Q: The target is a dinitrogenase iron-molybdenum cofactor biosynthesis protein from Candidatus Woesearchaeota: MKVVVSAKSNDIKSEVDPRFGRCRYFIIAHIENKVITSIEIIENTAKELEHGAGTKAAEIVAETGAKVLITGRLGPNAIEALSHFGIQAYSATCDINSAIKDFIDEKLKRI

The starting binder is a 113-residue nanobody: QVQLQESGGGLVQPGGSLRLSCAASGTLADIPLLGWYRQAPGKERELVASILLLGTATYAESVEGRFTISRDNVKNTLYLQMNSLKPEDTAMYYCRDLTTGSWGQGTQVTVSS

Computed backbone of the complex, before any changes:
Amino acid sequence: MKVVVSAKSNDIKSEVDPRFGRCRYFIIAHIENKVITSIEIIENTAKELEHGAGTKAAEIVAETGAKVLITGRLGPNAIEALSHFGIQAYSATCDINSAIKDFIDEKLKRI
Amino acid sequence: QVQLQESGGGLVQPGGSLRLSCAASGTLADIPLLGWYRQAPGKERELVASILLLGTATYAESVEGRFTISRDNVKNTLYLQMNSLKPEDTAMYYCRDLTTGSWGQGTQVTVSS
């Protein structure tokens, strides 16, 4: 499965960006049988929008095929958009490595 | 592009231990995701462990609790410590840069009484 993480920088050493719609990057982790099989990094093009960044960001995440999002905070429009795409969101305030491991270990809270 | 070379394989009795090493020709510290695969005779290669740049590791259920992946970014070496080895662990073991897809040459592990 694919898990997307909102990231502050284009580096796997980054912290989770608590802002979903305005984060600079998304990190895409592929997980199979609890093992991380690949990592990709994409720029969040929604961050520059005057309006609708959360909804556009949810669309970007949906286009990756991800079913899971790890971020910090979600506004109501982002929550609704993610729900429409069948994407489950989880909260983390740590580095991305730890956040992904905590998700695999079922330690993260749902938003 | 990083060249990868495995070592440390061999013949060991069930219950024994081995430590595999994977030496990198380039800078390991720049590789976000590294892993160990194995290929048993007649089977496809399977990923048994992966490790992120900061040391967070994940394991297949078949090896969890018995195998430990680690990386030393200063020495440019990836390790797989294999404990409590079983005959079903018999395979050719490969390290891989999961970012670029580069493979090592492989090292044979044989677990037999």

How does it sit?

A: With each chain numbered sequentially, its CDR2 loop supplies most contacts, reaching the target's strand around Ile36, loop residues Ile12 and Lys13, and helix residues Asn97 and Lys101. The binder's CDR1 Leu33 and framework Leu47 also lie against that strand. All structures and outcomes here are model predictions, so experiments might show something different.

Q: What does mutating binder Ala57 to Gly in CDR2 do?

A: It is predicted to strengthen binding and gives the new parent sequence, the best design so far, on which the next step builds. Either residue only grazes target Lys101, so the contacts don't explain the gain.

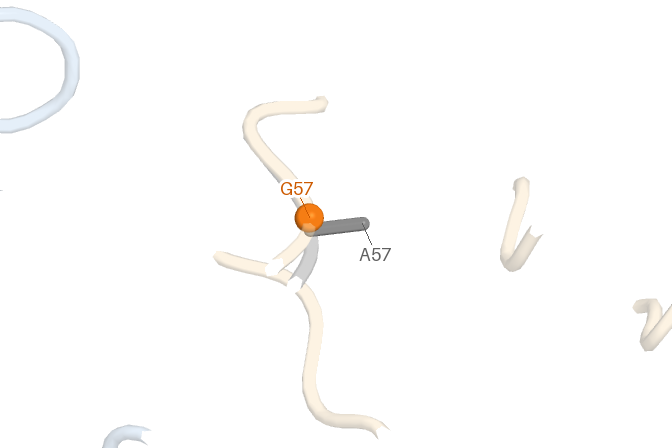
Ala57 to Gly, with the old side chain gray and the new orange; target residues, blue in close-ups, are too distant to appear. Here and below, any dashes link polar atoms that lie close in one sampled model; the text follows the consensus of the predictions, so the two can differ.

Q: What about Leu33 to Ile, Leu53 to Ile, Tyr59 to Ser and Leu98 to Val?

A: The variant is far inferior by the score and is dropped. It has no reliable placement. In the parent, Leu33 rests on target residues 36 to 38, and Leu53 on target Ile12 and Lys13. Branching nearer the backbone may spoil those fits, but no mutation is isolated.

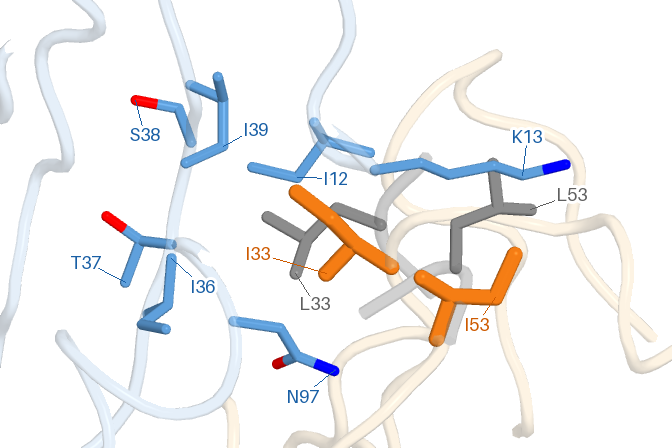
Leu33 to Ile and Leu53 to Ile, with target Ile12, Lys13 and Ile36 through Ile39.

Q: And Leu98 to Gly, in CDR3?

A: The modelled interaction gets much weaker, so the parent sequence stays. Both residues merely skim the target strand. Binder Leu52 loses target Ile12, but other CDR2 contacts form, leaving the large drop unexplained.

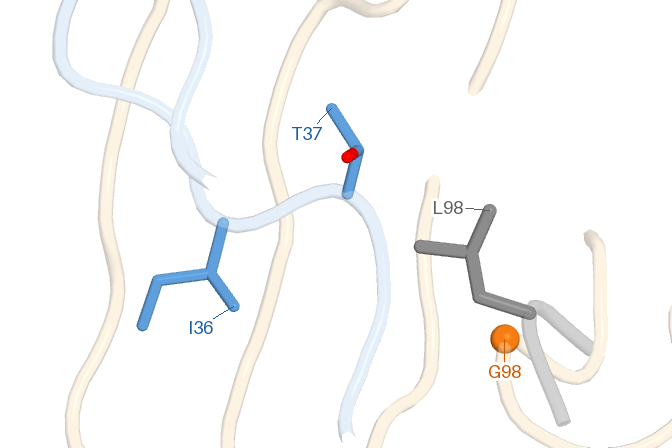
Leu98 to Gly, with target Ile36 and Thr37.

Q: How does Ser50 to Thr in CDR2 fare?

A: It is predicted to weaken binding and isn't kept. Thr retains the hydrogen bond to target Ile36's backbone and adds packing against target Val35, so the contacts offer no clear cause.

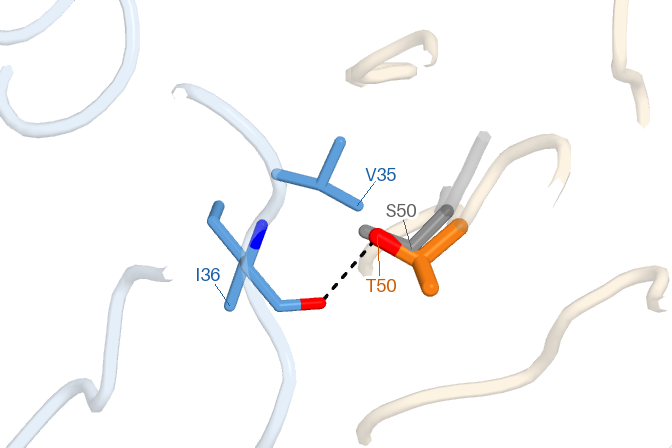
Ser50 to Thr, with target Val35 and Ile36.

Q: What comes of Thr56 to Val, Thr58 to Phe, Leu98 to Gly and Thr99 to Tyr?

A: The modelled interaction gets stronger, and all four enter the parent sequence. In CDR2, Val56 reaches target Asn97 as well as Lys101. Phe58 gives up threonine's hydrogen bond to target Ile36 but spans strand and helix, touching target Val35, Ile36, Lys101 and Ile104.

In CDR3, Gly98 makes a backbone-to-backbone hydrogen bond with target Ile39, and Tyr99 lies against target Ile39 and Ile41, where Thr had no lasting contact. Since Gly98 alone is harmful, its effect seems to depend on its companions, and no single mutation can take the credit.

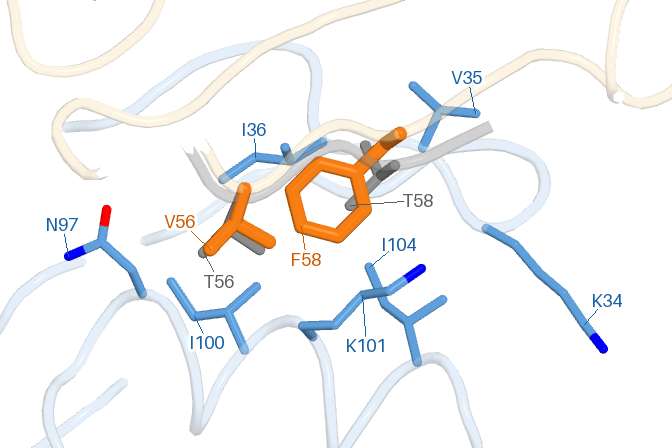
Thr58 to Phe and Thr56 to Val, with target Val35, Ile36, Asn97, Lys101 and Ile104.

Q: Suppose the next step pairs Ser50 to Thr with Gly57 to Ala?

A: The pair is superior by the score, and both carry forward. Thr50 again touches target Val35 and keeps the bond to target Ile36, while binder Leu52 regains contact with that isoleucine. Ala57 remains peripheral. Both residues were disfavored earlier, which suggests that the altered surroundings or their pairing matter.

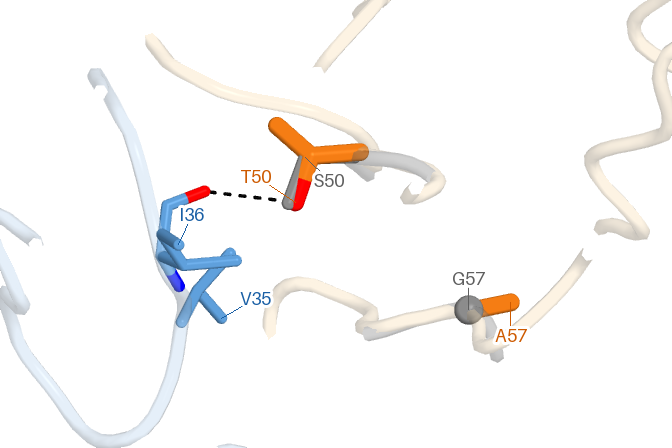
Ser50 to Thr and Gly57 to Ala, with target Val35 and Ile36.

Q: What does Leu52 to Gln in CDR2 do?

A: It is predicted to weaken binding greatly, so Leu stays. Leu52 nestles against target Ile36, Asn97 and Ile100, whereas the variant cannot be placed with confidence. A polar amide probably suits this largely hydrophobic patch poorly.

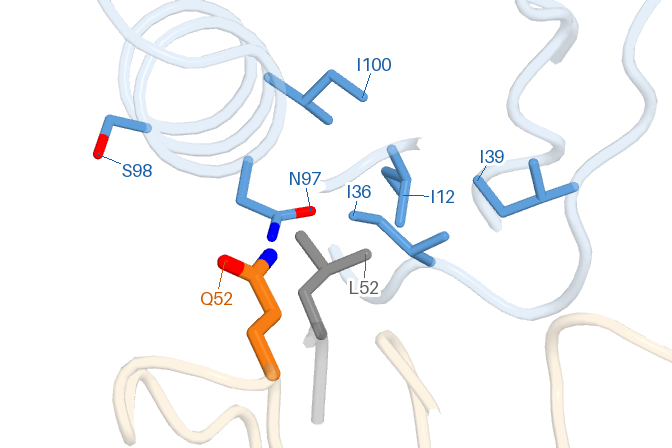
Leu52 to Gln, with target Ile36, Asn97 and Ile100.

Q: And Pro32 to Trp, Leu33 to Arg, Leu54 to Asp and Tyr59 to Asp?

A: This set is far inferior by the score and is discarded, with no dependable binding arrangement. The parent's Pro32 touches target Ile12 and Ile39, and its Leu33 follows the strand. Added bulk and charge may disrupt that CDR1 packing, though the CDR2 mutations could also be responsible.

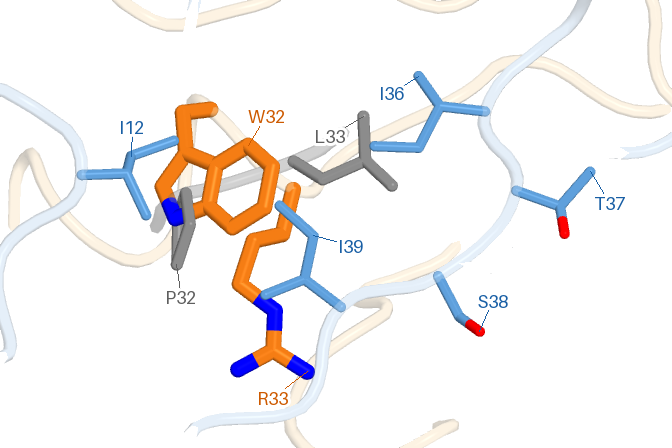
Leu33 to Arg and Pro32 to Trp, overlaid on the parent's pose, with target Ile12 and Ile36 through Ile39.

Q: What about Leu54 to Ile, in CDR2?

A: The modelled interaction gets much weaker, and Leu is retained. Leu54 touches target Lys13, Asp95 and Asn97, and its backbone hydrogen-bonds to the last. Ile keeps only the Asn97 packing, while binder Leu53 and Val56 lose their links to that residue. Both side chains are hydrophobic, so shape appears to matter.

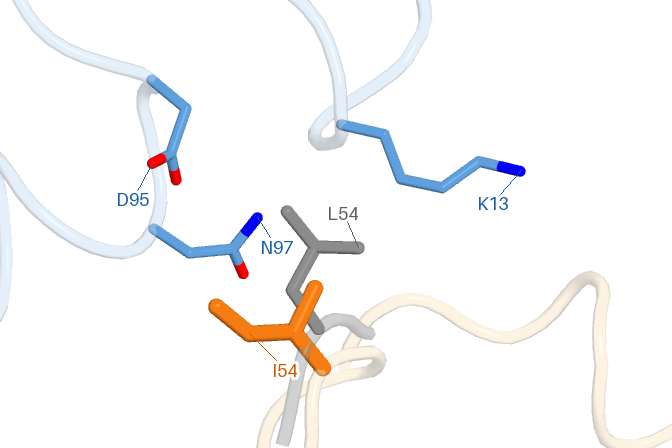
Leu54 to Ile, with target Lys13, Asp95 and Asn97.

Q: How do Thr50 to Arg, Leu52 to Lys, Leu53 to Thr and Thr99's replacement, Tyr99, to Asn fare?

A: Together they are predicted to weaken binding sharply, and none is kept. No trustworthy pose emerges. All four parent residues touch a target valine or isoleucine, so charged or more polar replacements plausibly undermine hydrophobic packing.

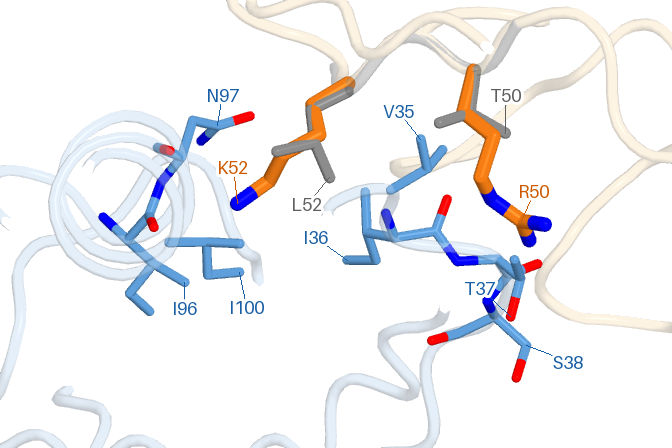
Thr50 to Arg and Leu52 to Lys, overlaid on the parent's pose, with target Val35, Ile36, Asn97 and Ile100.

Q: And Ala57 to Asp?

A: Predicted binding is about unchanged, so the parent sequence stands. Where Ala only brushes target Lys101, Asp's backbone hydrogen-bonds to it, without evident benefit.

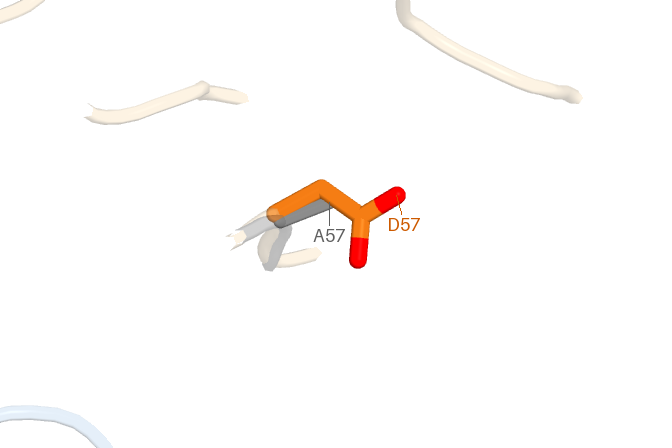
Ala57 to Asp, with no target residue near enough to draw.

Q: What follows from Leu33 to Thr, Leu52 to Ile, Leu54 to Met and Tyr99 to Phe?

A: The result is far inferior by the score and is set aside. Its placement is uncertain. The parent residues cover the target's strand, helix and loop, so even modest changes in shape and polarity may add up.

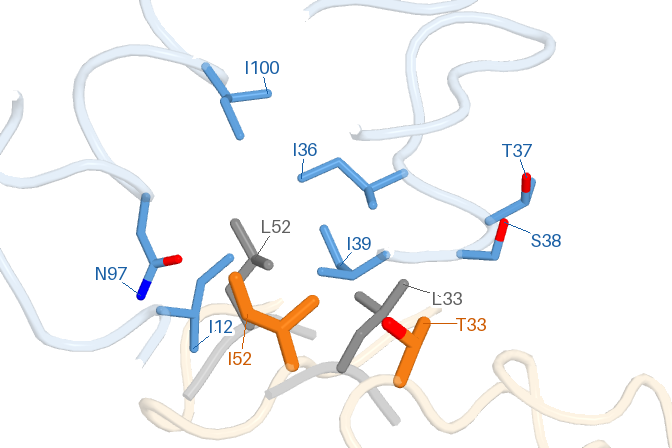
Leu33 to Thr and Leu52 to Ile, with target Ile36 through Ile39, Asn97 and Ile100.

Q: Does Tyr59 to His in CDR2 change anything?

A: The modelled interaction holds roughly level, and Tyr stays. Either ring hardly reaches target Val35, consistent with a peripheral position.

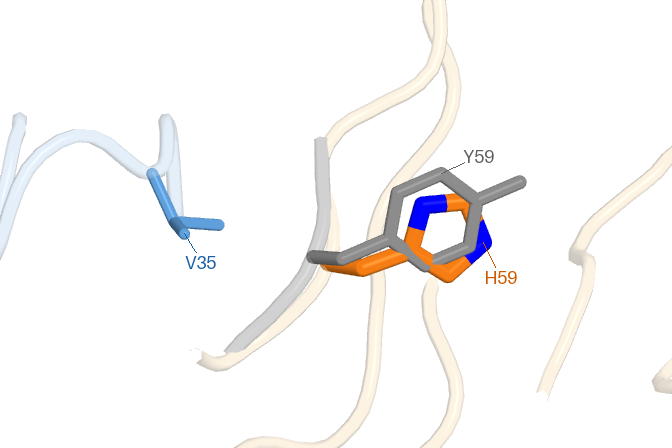
Tyr59 to His, with target Val35.

Q: What about Leu53 to Asp with Gly98 to Phe?

A: They are predicted to weaken binding greatly and are dropped. Asp53 still touches target Ile12 and Lys13 and gains a salt bridge to the latter, but sits near the like-charged target Asp11. Phe98 leans on target Thr37 and forfeits the backbone bond to target Ile39. Binder Arg96 also loses its hydrogen bond to target Thr37, and binder Tyr99 leaves target Ile41. Either mutation could be costly.

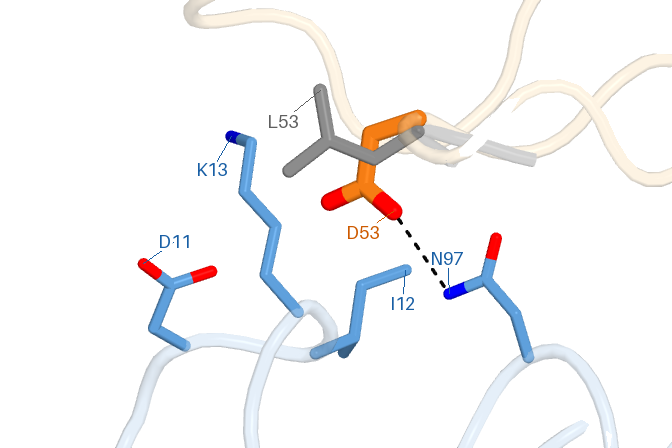
Leu53 to Asp, with target Asp11, Ile12, Lys13 and Asn97.

Q: And Thr50 to Asp with Leu53 to Arg?

A: The modelled interaction gets far weaker, so neither is adopted. Without a reliable pose, the cause is tentative: Asp may bury a charge beside target Val35, while Arg may be repelled by target Lys13, where Leu packs.

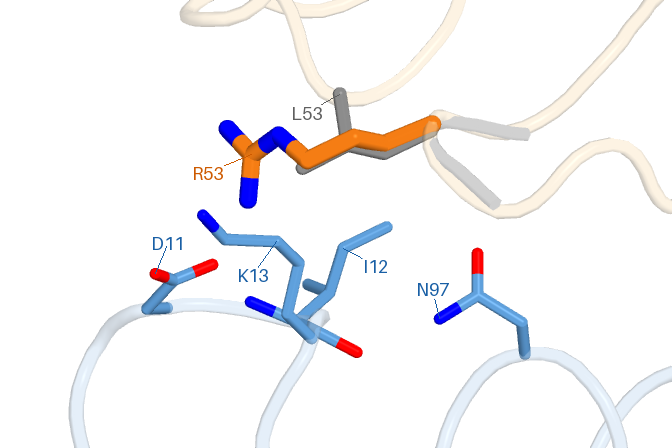
Leu53 to Arg, overlaid on the parent's pose, with target Asp11, Ile12, Lys13 and Asn97.

Q: How does Gly98 to His do?

A: It is far inferior by the score, and Gly remains. His packs against target Thr37 and bonds to its backbone, but the bond to target Ile39 disappears. Binder Arg96 and Tyr99 suffer the same losses as with Phe98. A bulky side chain probably keeps CDR3 from lying along the strand.

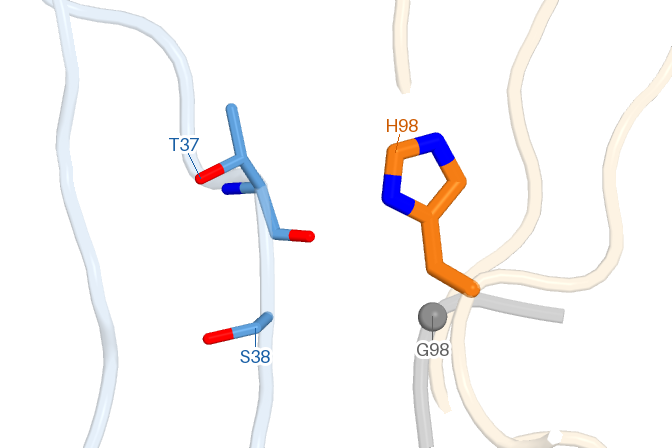
Gly98 to His, with target Thr37 and Ser38.

Q: What about Leu52 to Tyr?

A: It is predicted to weaken binding severely and isn't kept. The variant finds no convincing pose, perhaps because the ring is too large for leucine's place among target Ile36, Asn97 and Ile100.

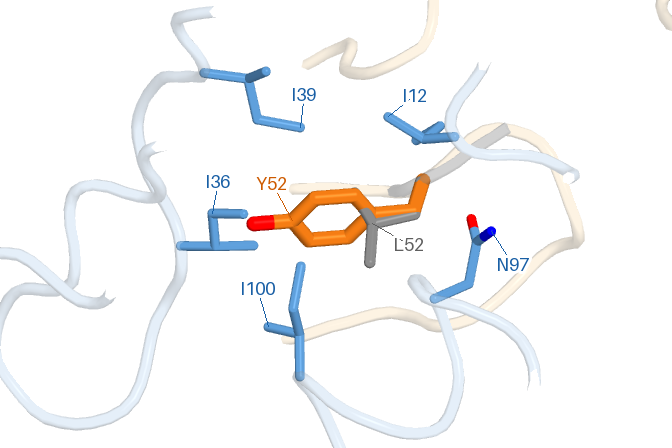
Leu52 to Tyr, with target Ile36, Asn97 and Ile100.

Q: Which design is best overall?

A: The sixth step's design, far superior to the start by the score, has a confidently predicted interface. It carries Ser50 to Thr, Thr56 to Val, Thr58 to Phe, Leu98 to Gly and Thr99 to Tyr.

Its sequence is: QVQLQESGGGLVQPGGSLRLSCAASGTLADIPLLGWYRQAPGKERELVATILLLGVAFYAESVEGRFTISRDNVKNTLYLQMNSLKPEDTAMYYCRDGYTGSWGQGTQVTVSS

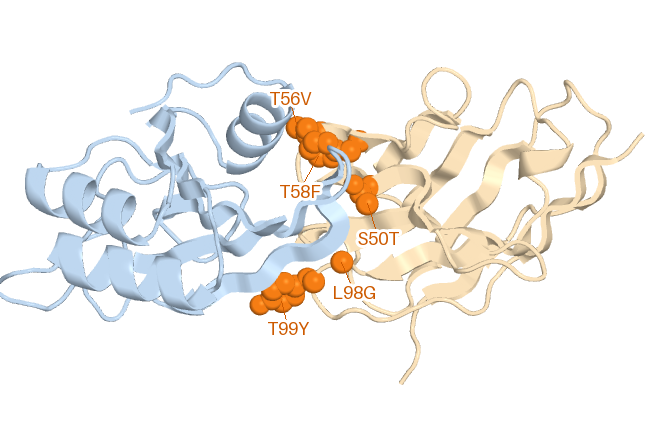
The final complex, with the target pale blue, the binder pale orange and side chains differing from the start as orange spheres.

Q: What does this target want from a binder?

A: The predictions favor closely fitted hydrophobic packing, plus hydrogen bonds to the target strand's backbone from binder Thr50, Arg96 and Gly98. Single mutations support leucine at binder positions 52 and 54, and glycine at 98 once Val56, Phe58 and Tyr99 are present. Evidence for Leu33, Leu53, Val56 and the aromatic rings at 58 and 99 comes only from combined mutations. Binder positions 57 and 59 look more tolerant. The predictions disfavor charged replacements in the packed core, a polar or larger residue at 52, altered branching at 54, and bulk at 98 where it would cost the backbone bond.